Designing a minibinder against a PadR family regulator

The target is a PadR family transcriptional regulator from Bacillaceae: MDRELLKGSIEILLLSLLVEGDCYGYEMTKKLRILSEDAYHMNEGTLYPALKRLENKECVTSYWSQQPDGTRRKYYSITETGHKLLSEKLKNWKQINELIDRTLGGLA

The starting design is a minibinder of 72 residues: GGSLLSSKYKRLLVKELMKLYKIYKAKMRKENGDEVDDDEPMFRAASKVKKIFGISYDEYDEVMDEARKLLQ

Predicted complex (target, then binder):
């Protein structure tokens, strides 16, 4: 997996996971590990600063949940602003891909 | 399936993880106040244990799950 390309997409990846349901931090990294077939292992030094940036942008909110085992977990939930950011970034990716296709295909 | 680690070794790794967890939680509370959850210092501690002891990601998951049971 190209790590330089993934750096630009960290926020998109986290938001996309949260579209499927609220998650706590480690859970998001585990899902990415499984979905990438073990090709991508996001560490804590990447995960938590990115979640903080998303929270500062109001793209996610967080809340506390007490688990049956007595631990407290901080869950993250995508907001309407987060959905809009994700949609905008996916639209931009589509536009870039279309431009590349036109350049490679050539309009004869 | 079953445990990937012997019972004695797993207990040792969990003990080391819990020591690191307490250190990281204390540092993060000092830096960030009372808004530090249990998962972040636990994740940092487990990552350190994985690096030091050279365990697999599946073994790391097992150790972290056992450590969480010890949080009350």
């Amino acid at each position: 997996m190209d790590r330089e390309l993934l750096k630009g997409s960290i926020e998109i990846l986290l938001l996309s996971l949260l579209v499927e349901g609220d998650c706590y931090g480690y859970e998001m990294t585990k899902k990415l590990r499984i979905l990438s077939e073990d090709a991508y292992h996001m560490n804590e030094g990447t995960l938590y600063p990115a979640l903080k940036r998303l929270e500062n942008k109001e793209c996610v909110t967080s809340y506390w949940s007490q688990q049956p085992d007595g631990t407290r977990r901080k869950y993250y939930s995508i907001t309407e602003t987060g959905h809009k950011l994700l949609s905008e970034k996916l639209k931009n990716w589509k536009q870039i891909n279309e431009l590349i296709d036109r350049t490679l295909g050539g309009l004869a | 399936g079953g445990s990937l680690l012997s019972s004695k070794y797993k207990r040792l790794l969990v003990k080391e993880l819990m020591k690191l967890y307490k250190i990281y939680k204390a540092k993060m509370r000092k830096e960030n106040g009372d808004e530090v959850d249990d998962d972040e210092p636990m994740f940092r501690a487990a990552s350190k244990v994985k690096k030091i002891f050279g365990i697999s990601y599946d073994e790391y998951d097992e150790v972290m799950d056992e450590a969480r049971k010890l949080l009350q």

The site on the target combines helical residues, including Tyr26, Lys30, Arg33, Glu44 and Tyr48, with strands that carry Trp64, Thr71 to Lys74, and Tyr76. Loops contribute others, among them Tyr24, His41 and Asp69. The binder has three helices, and at the outset it cannot be placed on the target with confidence.

All structures and effects on binding described here come from computational prediction, and none is measured. Each mutant is made from the baseline, meaning the best design so far, and is compared with it.

1. E40M in binder helix 2 and Y57S in helix 3 together give a predicted loss. One removes a negative charge, and the other trades an aromatic ring for a small polar group. Neither this mutant nor the starting design has a reliable position on the target, so contacts cannot explain the result.

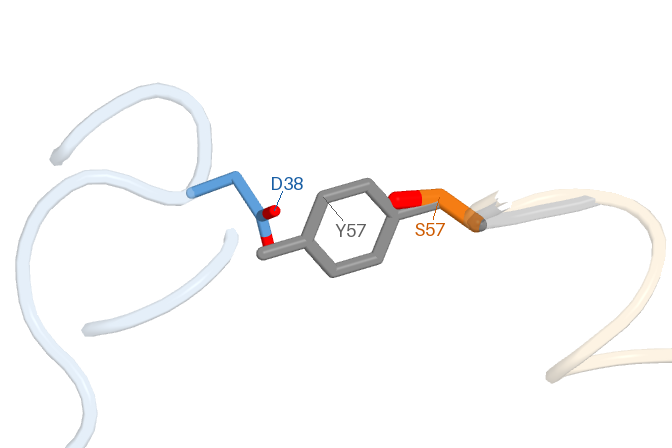
Y57S near target Asp38, with the old binder laid onto the new pose; in all close-ups the old side chain is gray, the new one orange and target residues blue. Each close-up shows one of several predicted models, with close polar atoms joined by dashes; the discussion ignores those that don't recur across predictions.

2. With S47N in helix 2 and L71H in helix 3, the mutant ranks about level with the baseline. A polar side chain grows and a hydrophobic one becomes more polar, but the binder's placement remains uncertain. Neither substitution is kept.

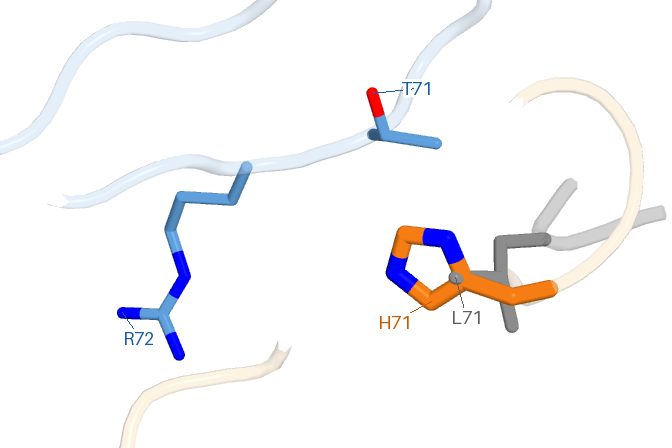
L71H, shown with target Thr71 and Arg72.

3. The combination of F43V, R44N and Q72R leaves the prediction essentially unchanged. Helix 2 gives up an aromatic ring and a positive charge, while the binder's last residue becomes basic. A tie between two designs that lack a dependable pose says little about these positions, and the baseline stays.

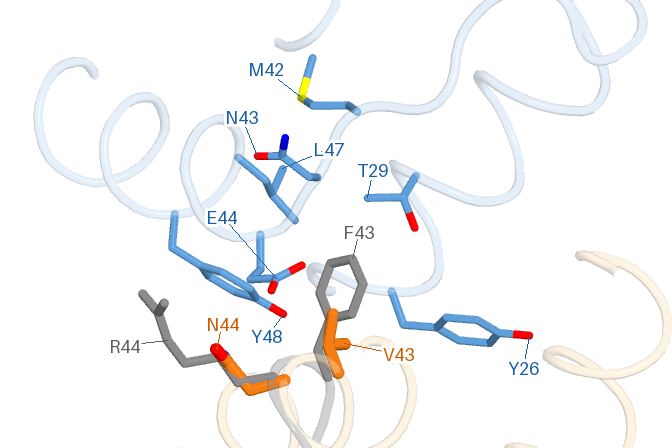
F43V and R44N, with target Tyr26, Thr29, Met42, Asn43, Glu44, Leu47 and Tyr48.

4. A mutant carrying E35V, E40D and D61T comes out behind in the prediction. It removes acidic groups from the loop before helix 2 and from helix 3, and shortens one in helix 2. With no trustworthy pose before or after, the loss cannot be traced to any contact.

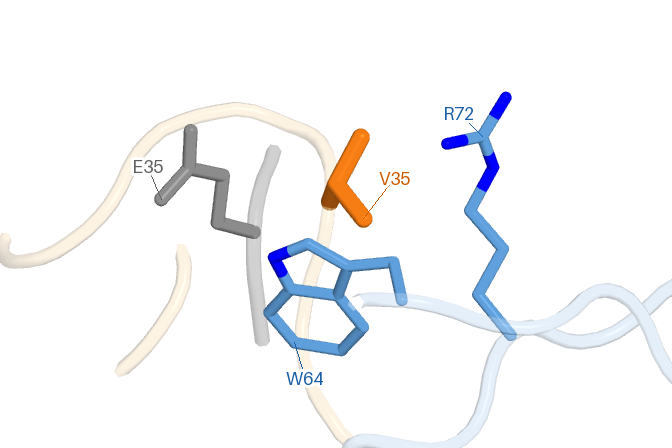
E35V beside target Trp64 and Arg72, with the old binder laid onto the new pose.

5. D38L and E40V bring neither a predicted gain nor a loss. Both replace acids in helix 2 with hydrophobic side chains, and this mutant does take up a defined position: Val40 rests against target Tyr48, while Leu38 finds no lasting partner. A readable interface is thus no guarantee of a higher rank, and the starting design remains the baseline.

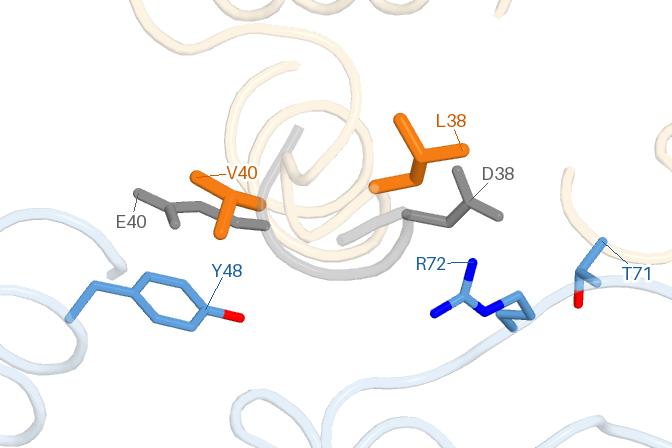
D38L and E40V, with target Tyr48, Thr71 and Arg72.

6. Pairing V36I with E40Y makes no appreciable difference to the ranking. The loop residue grows by one carbon, and the helix 2 glutamate becomes an aromatic ring. The added nonpolar surface does not settle the binder on the target, and the pair is dropped.

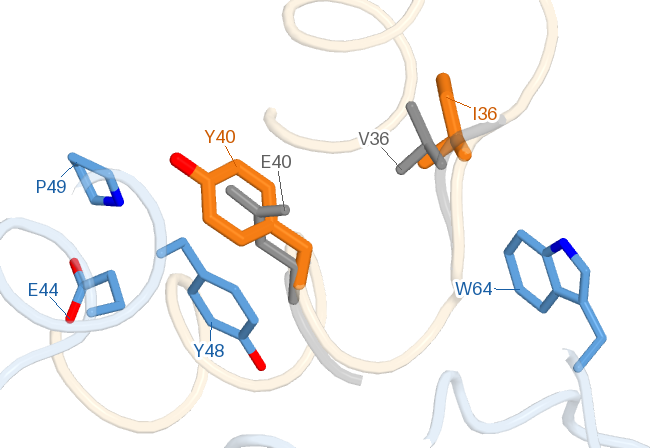
E40Y and V36I, with target Glu44, Tyr48, Pro49 and Trp64.

7. R68H alone ranks alongside the baseline. Histidine is shorter than arginine and mostly uncharged at neutral pH, so helix 3 loses some positive charge. The pose is still unresolved, and the substitution is not adopted.

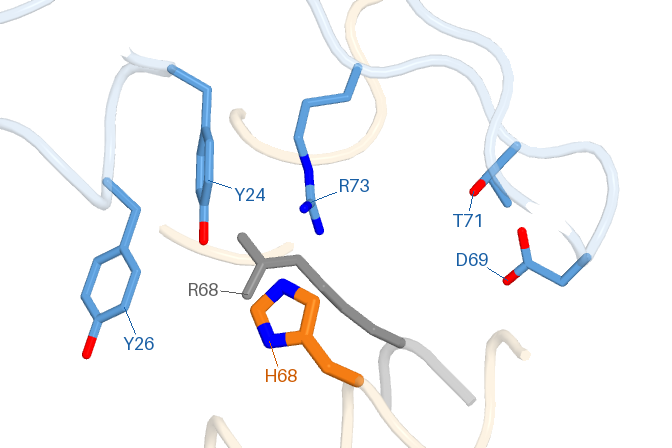
R68H, with target Tyr24, Tyr26, Asp69, Thr71 and Arg73.

8. R44K, also on its own, comes out about even in the prediction. It preserves the positive charge in helix 2 while exchanging a guanidinium group for an amine. There are no reliable contacts to compare, and the baseline is unchanged.

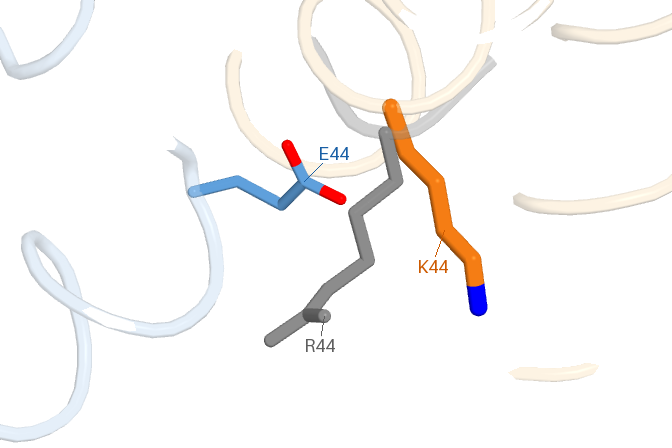
R44K, shown with target Glu44.

9. Y60L yields a predicted gain and becomes the baseline. The binder now has a defined pose, although Leu60, in helix 3, makes no persistent contact with the target. The benefit is therefore probably indirect: replacing a bulky tyrosine with leucine may let the binder's helices pack in a way that presents other residues better.

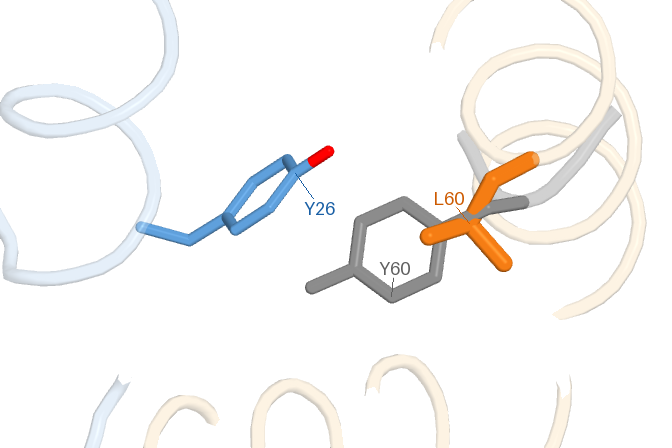
Y60L, shown with target Tyr26.

10. D38Q with D39H causes a large predicted loss. In the baseline, these aspartates at the start of helix 2 are closely engaged. Binder Asp38 lies against target Thr71 and hydrogen-bonds to the backbone of Arg72 through its own backbone and its side chain. Binder Asp39 touches target Tyr24 and hydrogen-bonds to Tyr48 and the backbone of Tyr26. The mutant has no dependable pose, which suggests that at least one of these short carboxylates helps anchor the binder.

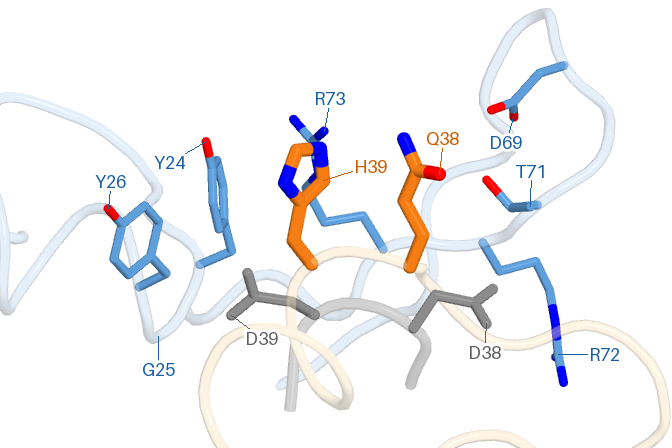
D39H and D38Q, with target Tyr24, Gly25, Tyr26, Asp69, Thr71, Arg72 and Arg73.

11. V14A and R44K together come out ahead in the prediction, and both are carried forward. Position 14 in helix 1 has no stable contact with the target in either form, and Lys44 sits against target Glu44 as the arginine does. Elsewhere, target Arg72 gains packing from binder Asp38 and loses its salt bridge to binder Glu35. R44K is neutral in mutant 8, but that background has no settled pose, so the credit here cannot be assigned to either substitution.

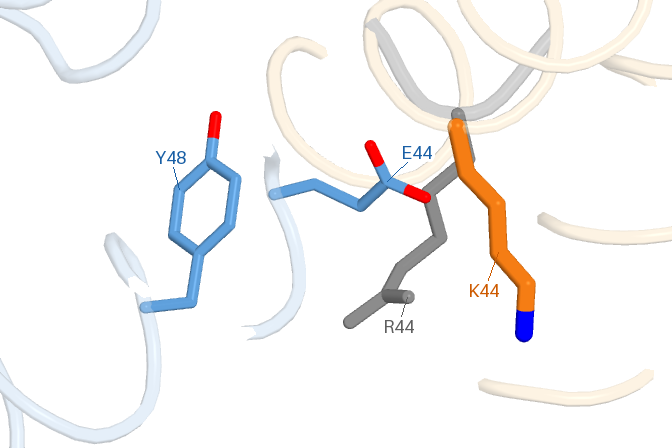
R44K, with target Glu44 and Tyr48.

12. The single substitution D39L ranks far lower than the baseline. Binder Asp39 fits against target Tyr24 and Tyr26, with hydrogen bonds to the Tyr26 backbone and to Tyr48. Leucine has a similar branched shape, but its side chain cannot hydrogen-bond, and the binder's placement becomes uncertain again. Taken with mutant 10, this suggests that the pocket calls for a small hydrogen-bond acceptor despite its aromatic lining.

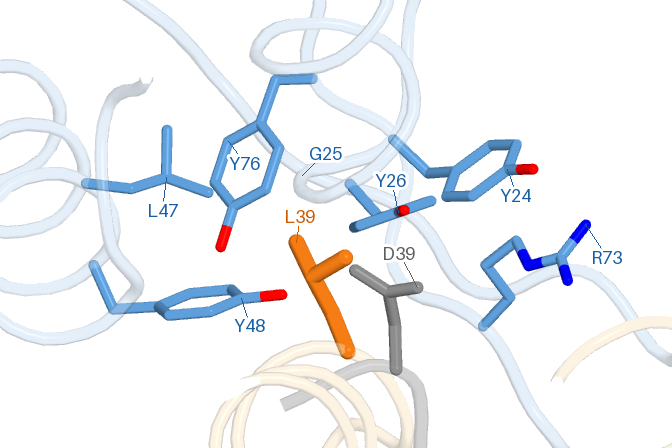
D39L laid onto the earlier design's pose, with target Tyr24, Gly25, Tyr26, Leu47, Tyr48, Arg73 and Tyr76.

13. Y21F plus R68H ranks higher and forms the new baseline. Position 21 in helix 1 only grazes target Thr71, with or without its hydroxyl. Binder Arg68 sits near the likewise positive target Arg73, whereas His68 hydrogen-bonds to target Asp69. Binder Asp37 also gains packing against Arg73, and Asp39 gains a hydrogen bond to the backbone of target Gly25. Relief of charge repulsion is a plausible reason, perhaps useful only once the binder is seated, given the tie in mutant 7. A contribution from Y21F cannot be excluded.

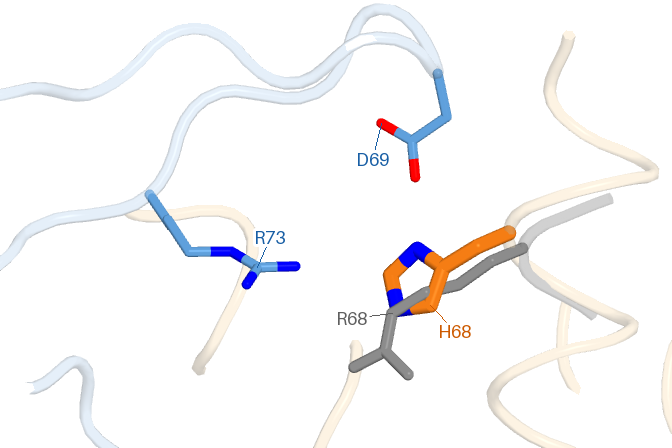
R68H, with target Asp69 and Arg73.

14. L12K, L17A and M64I produce a predicted gain, and all three are kept. Positions 12 and 17, in helix 1, have no consistent target partner before or after. In helix 3, Ile64 takes over the methionine's contact with target Tyr26. New packing appears between binder Asp61 and Tyr26, and between binder His68 and target Asp69. Helix 3 may be sitting more snugly, whether through the less flexible isoleucine or through the changes in helix 1.

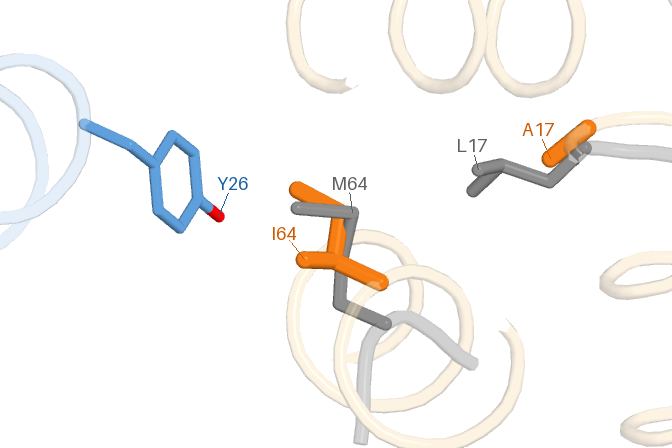
M64I and L17A, with target Tyr26.

15. Combining D38V and H68Y puts the mutant far behind in the prediction. Val38 keeps the backbone pairing with target Arg72 and extends its packing to Arg73, but lacks the aspartate's side-chain hydrogen bond to the Arg72 backbone. Tyr68 gives up the histidine's hold on target Asp69 and merely brushes Arg73. Binder Glu35 gains contact with Arg72, while the backbone of Asp39 loses a hydrogen bond to target Tyr48. Extra packing seems a poor exchange for these polar contacts, though the two substitutions cannot be judged separately.

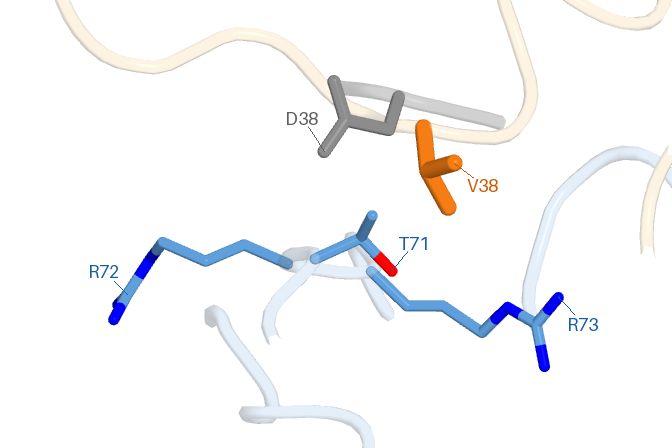
D38V, with target Thr71, Arg72 and Arg73.

16. With L4S and M18I, the mutant ranks higher and replaces the baseline. Neither position 4, in the N-terminal loop, nor position 18, in helix 1, steadily touches the target in either design. Binder Phe21, however, now packs against target Thr71. A small adjustment of helix 1 could be responsible, but the contacts do not show which substitution matters.

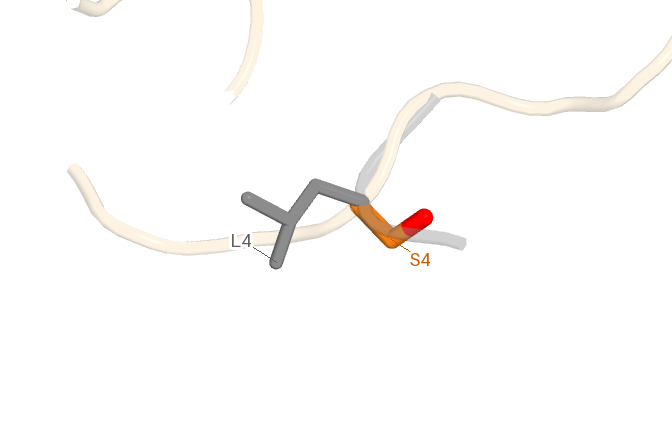
L4S, with no target residue close enough to be drawn.

17. D37E and D58S result in a large predicted loss. Binder Asp37, in the loop before helix 2, nestles against target Trp64, Arg73 and Lys74 and hydrogen-bonds to the Lys74 backbone. The longer glutamate keeps that bond but leaves Arg73, reaching target Tyr48 and hydrogen-bonding to Tyr76. In helix 3, Ser58 scarcely reaches target Arg33, with which Asp58 forms a salt bridge. Other contacts shift too: binder Asp39 gains a salt bridge to Arg73 but loses its bond to target Gly25, the backbone of binder Asp34 bonds to target Arg72, and binder Phe21 and Asp38 lose packing. The missing Arg33 salt bridge, a displaced loop or both may outweigh the new contacts.

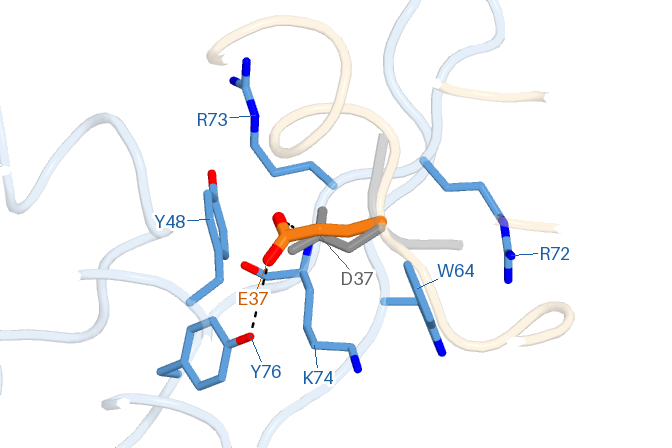
D37E, with target Tyr48, Trp64, Arg72, Arg73, Lys74 and Tyr76.

18. The mutant with D37I, E40R and I64M ranks far lower. In the baseline, Asp37 holds the backbone of target Lys74, Glu40 lies against target Tyr48, and Ile64 meets target Tyr26. After the substitutions, the binder can no longer be placed reliably. Removing two acids and adding an arginine near the target's basic strand is a likely cause. Met64 is compatible with a defined pose in earlier baselines, but none of the three is tested alone.

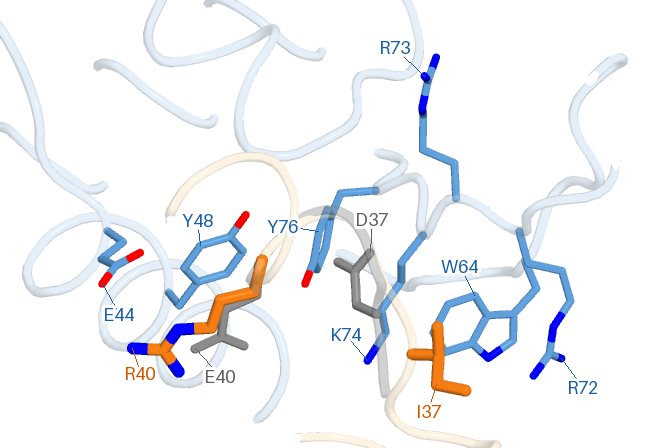
D37I and E40R, with target Glu44, Tyr48, Trp64, Arg72, Arg73, Lys74 and Tyr76.

The best design overall is mutant 16, which ranks far higher than the start and has a confidently predicted interface. It carries L4S, L12K, V14A, L17A, M18I, Y21F, R44K, Y60L, M64I and R68H.

Its sequence is: GGSSLSSKYKRKLAKEAIKLFKIYKAKMRKENGDEVDDDEPMFKAASKVKKIFGISYDELDEVIDEAHKLLQ

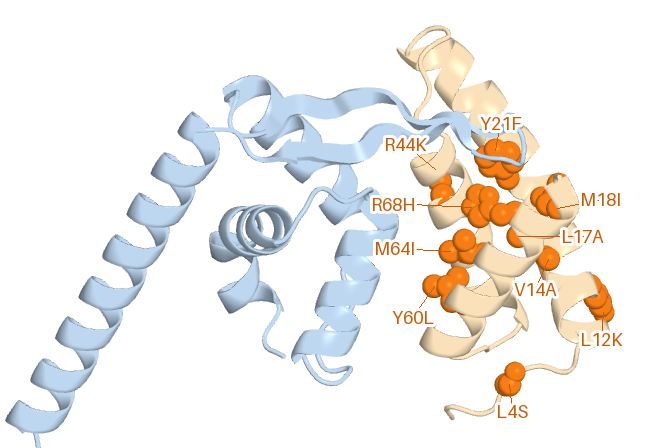
The whole final complex, with the target pale blue, the binder pale orange and side chains that differ from the start as orange spheres.

Against this target, the predictions favor short acidic side chains at binder positions 37 to 39. These aspartates hydrogen-bond to the target backbone at Lys74, Arg72, Gly25 and Tyr26, and Asp39 also bonds to Tyr48. The evidence is cleanest for Asp39, the only one changed alone.

Beside this anchor, the modelled interface uses hydrophobic packing. Binder Phe43 sits among target Tyr26, Thr29, Asn43, Glu44, Leu47 and Tyr48, while Ile64 meets Tyr26, Phe21 meets Thr71, and Tyr57 meets Arg33 and His41. Acids at binder positions 58 and 61 pair with target Arg33 and Lys30, and a histidine at 68 hydrogen-bonds to target Asp69 and Arg73. These preferences rest on the predicted structure and on combined substitutions, so they are less certain. Positions without steady target contact matter as well, as leucine at 60 shows.

The predictions argue against hydrophobic or longer replacements for the three aspartates once the binder is seated, even when new contacts appear. More tentatively, they disfavor losing the acid at 58, placing arginine at 40, and putting arginine or tyrosine at 68.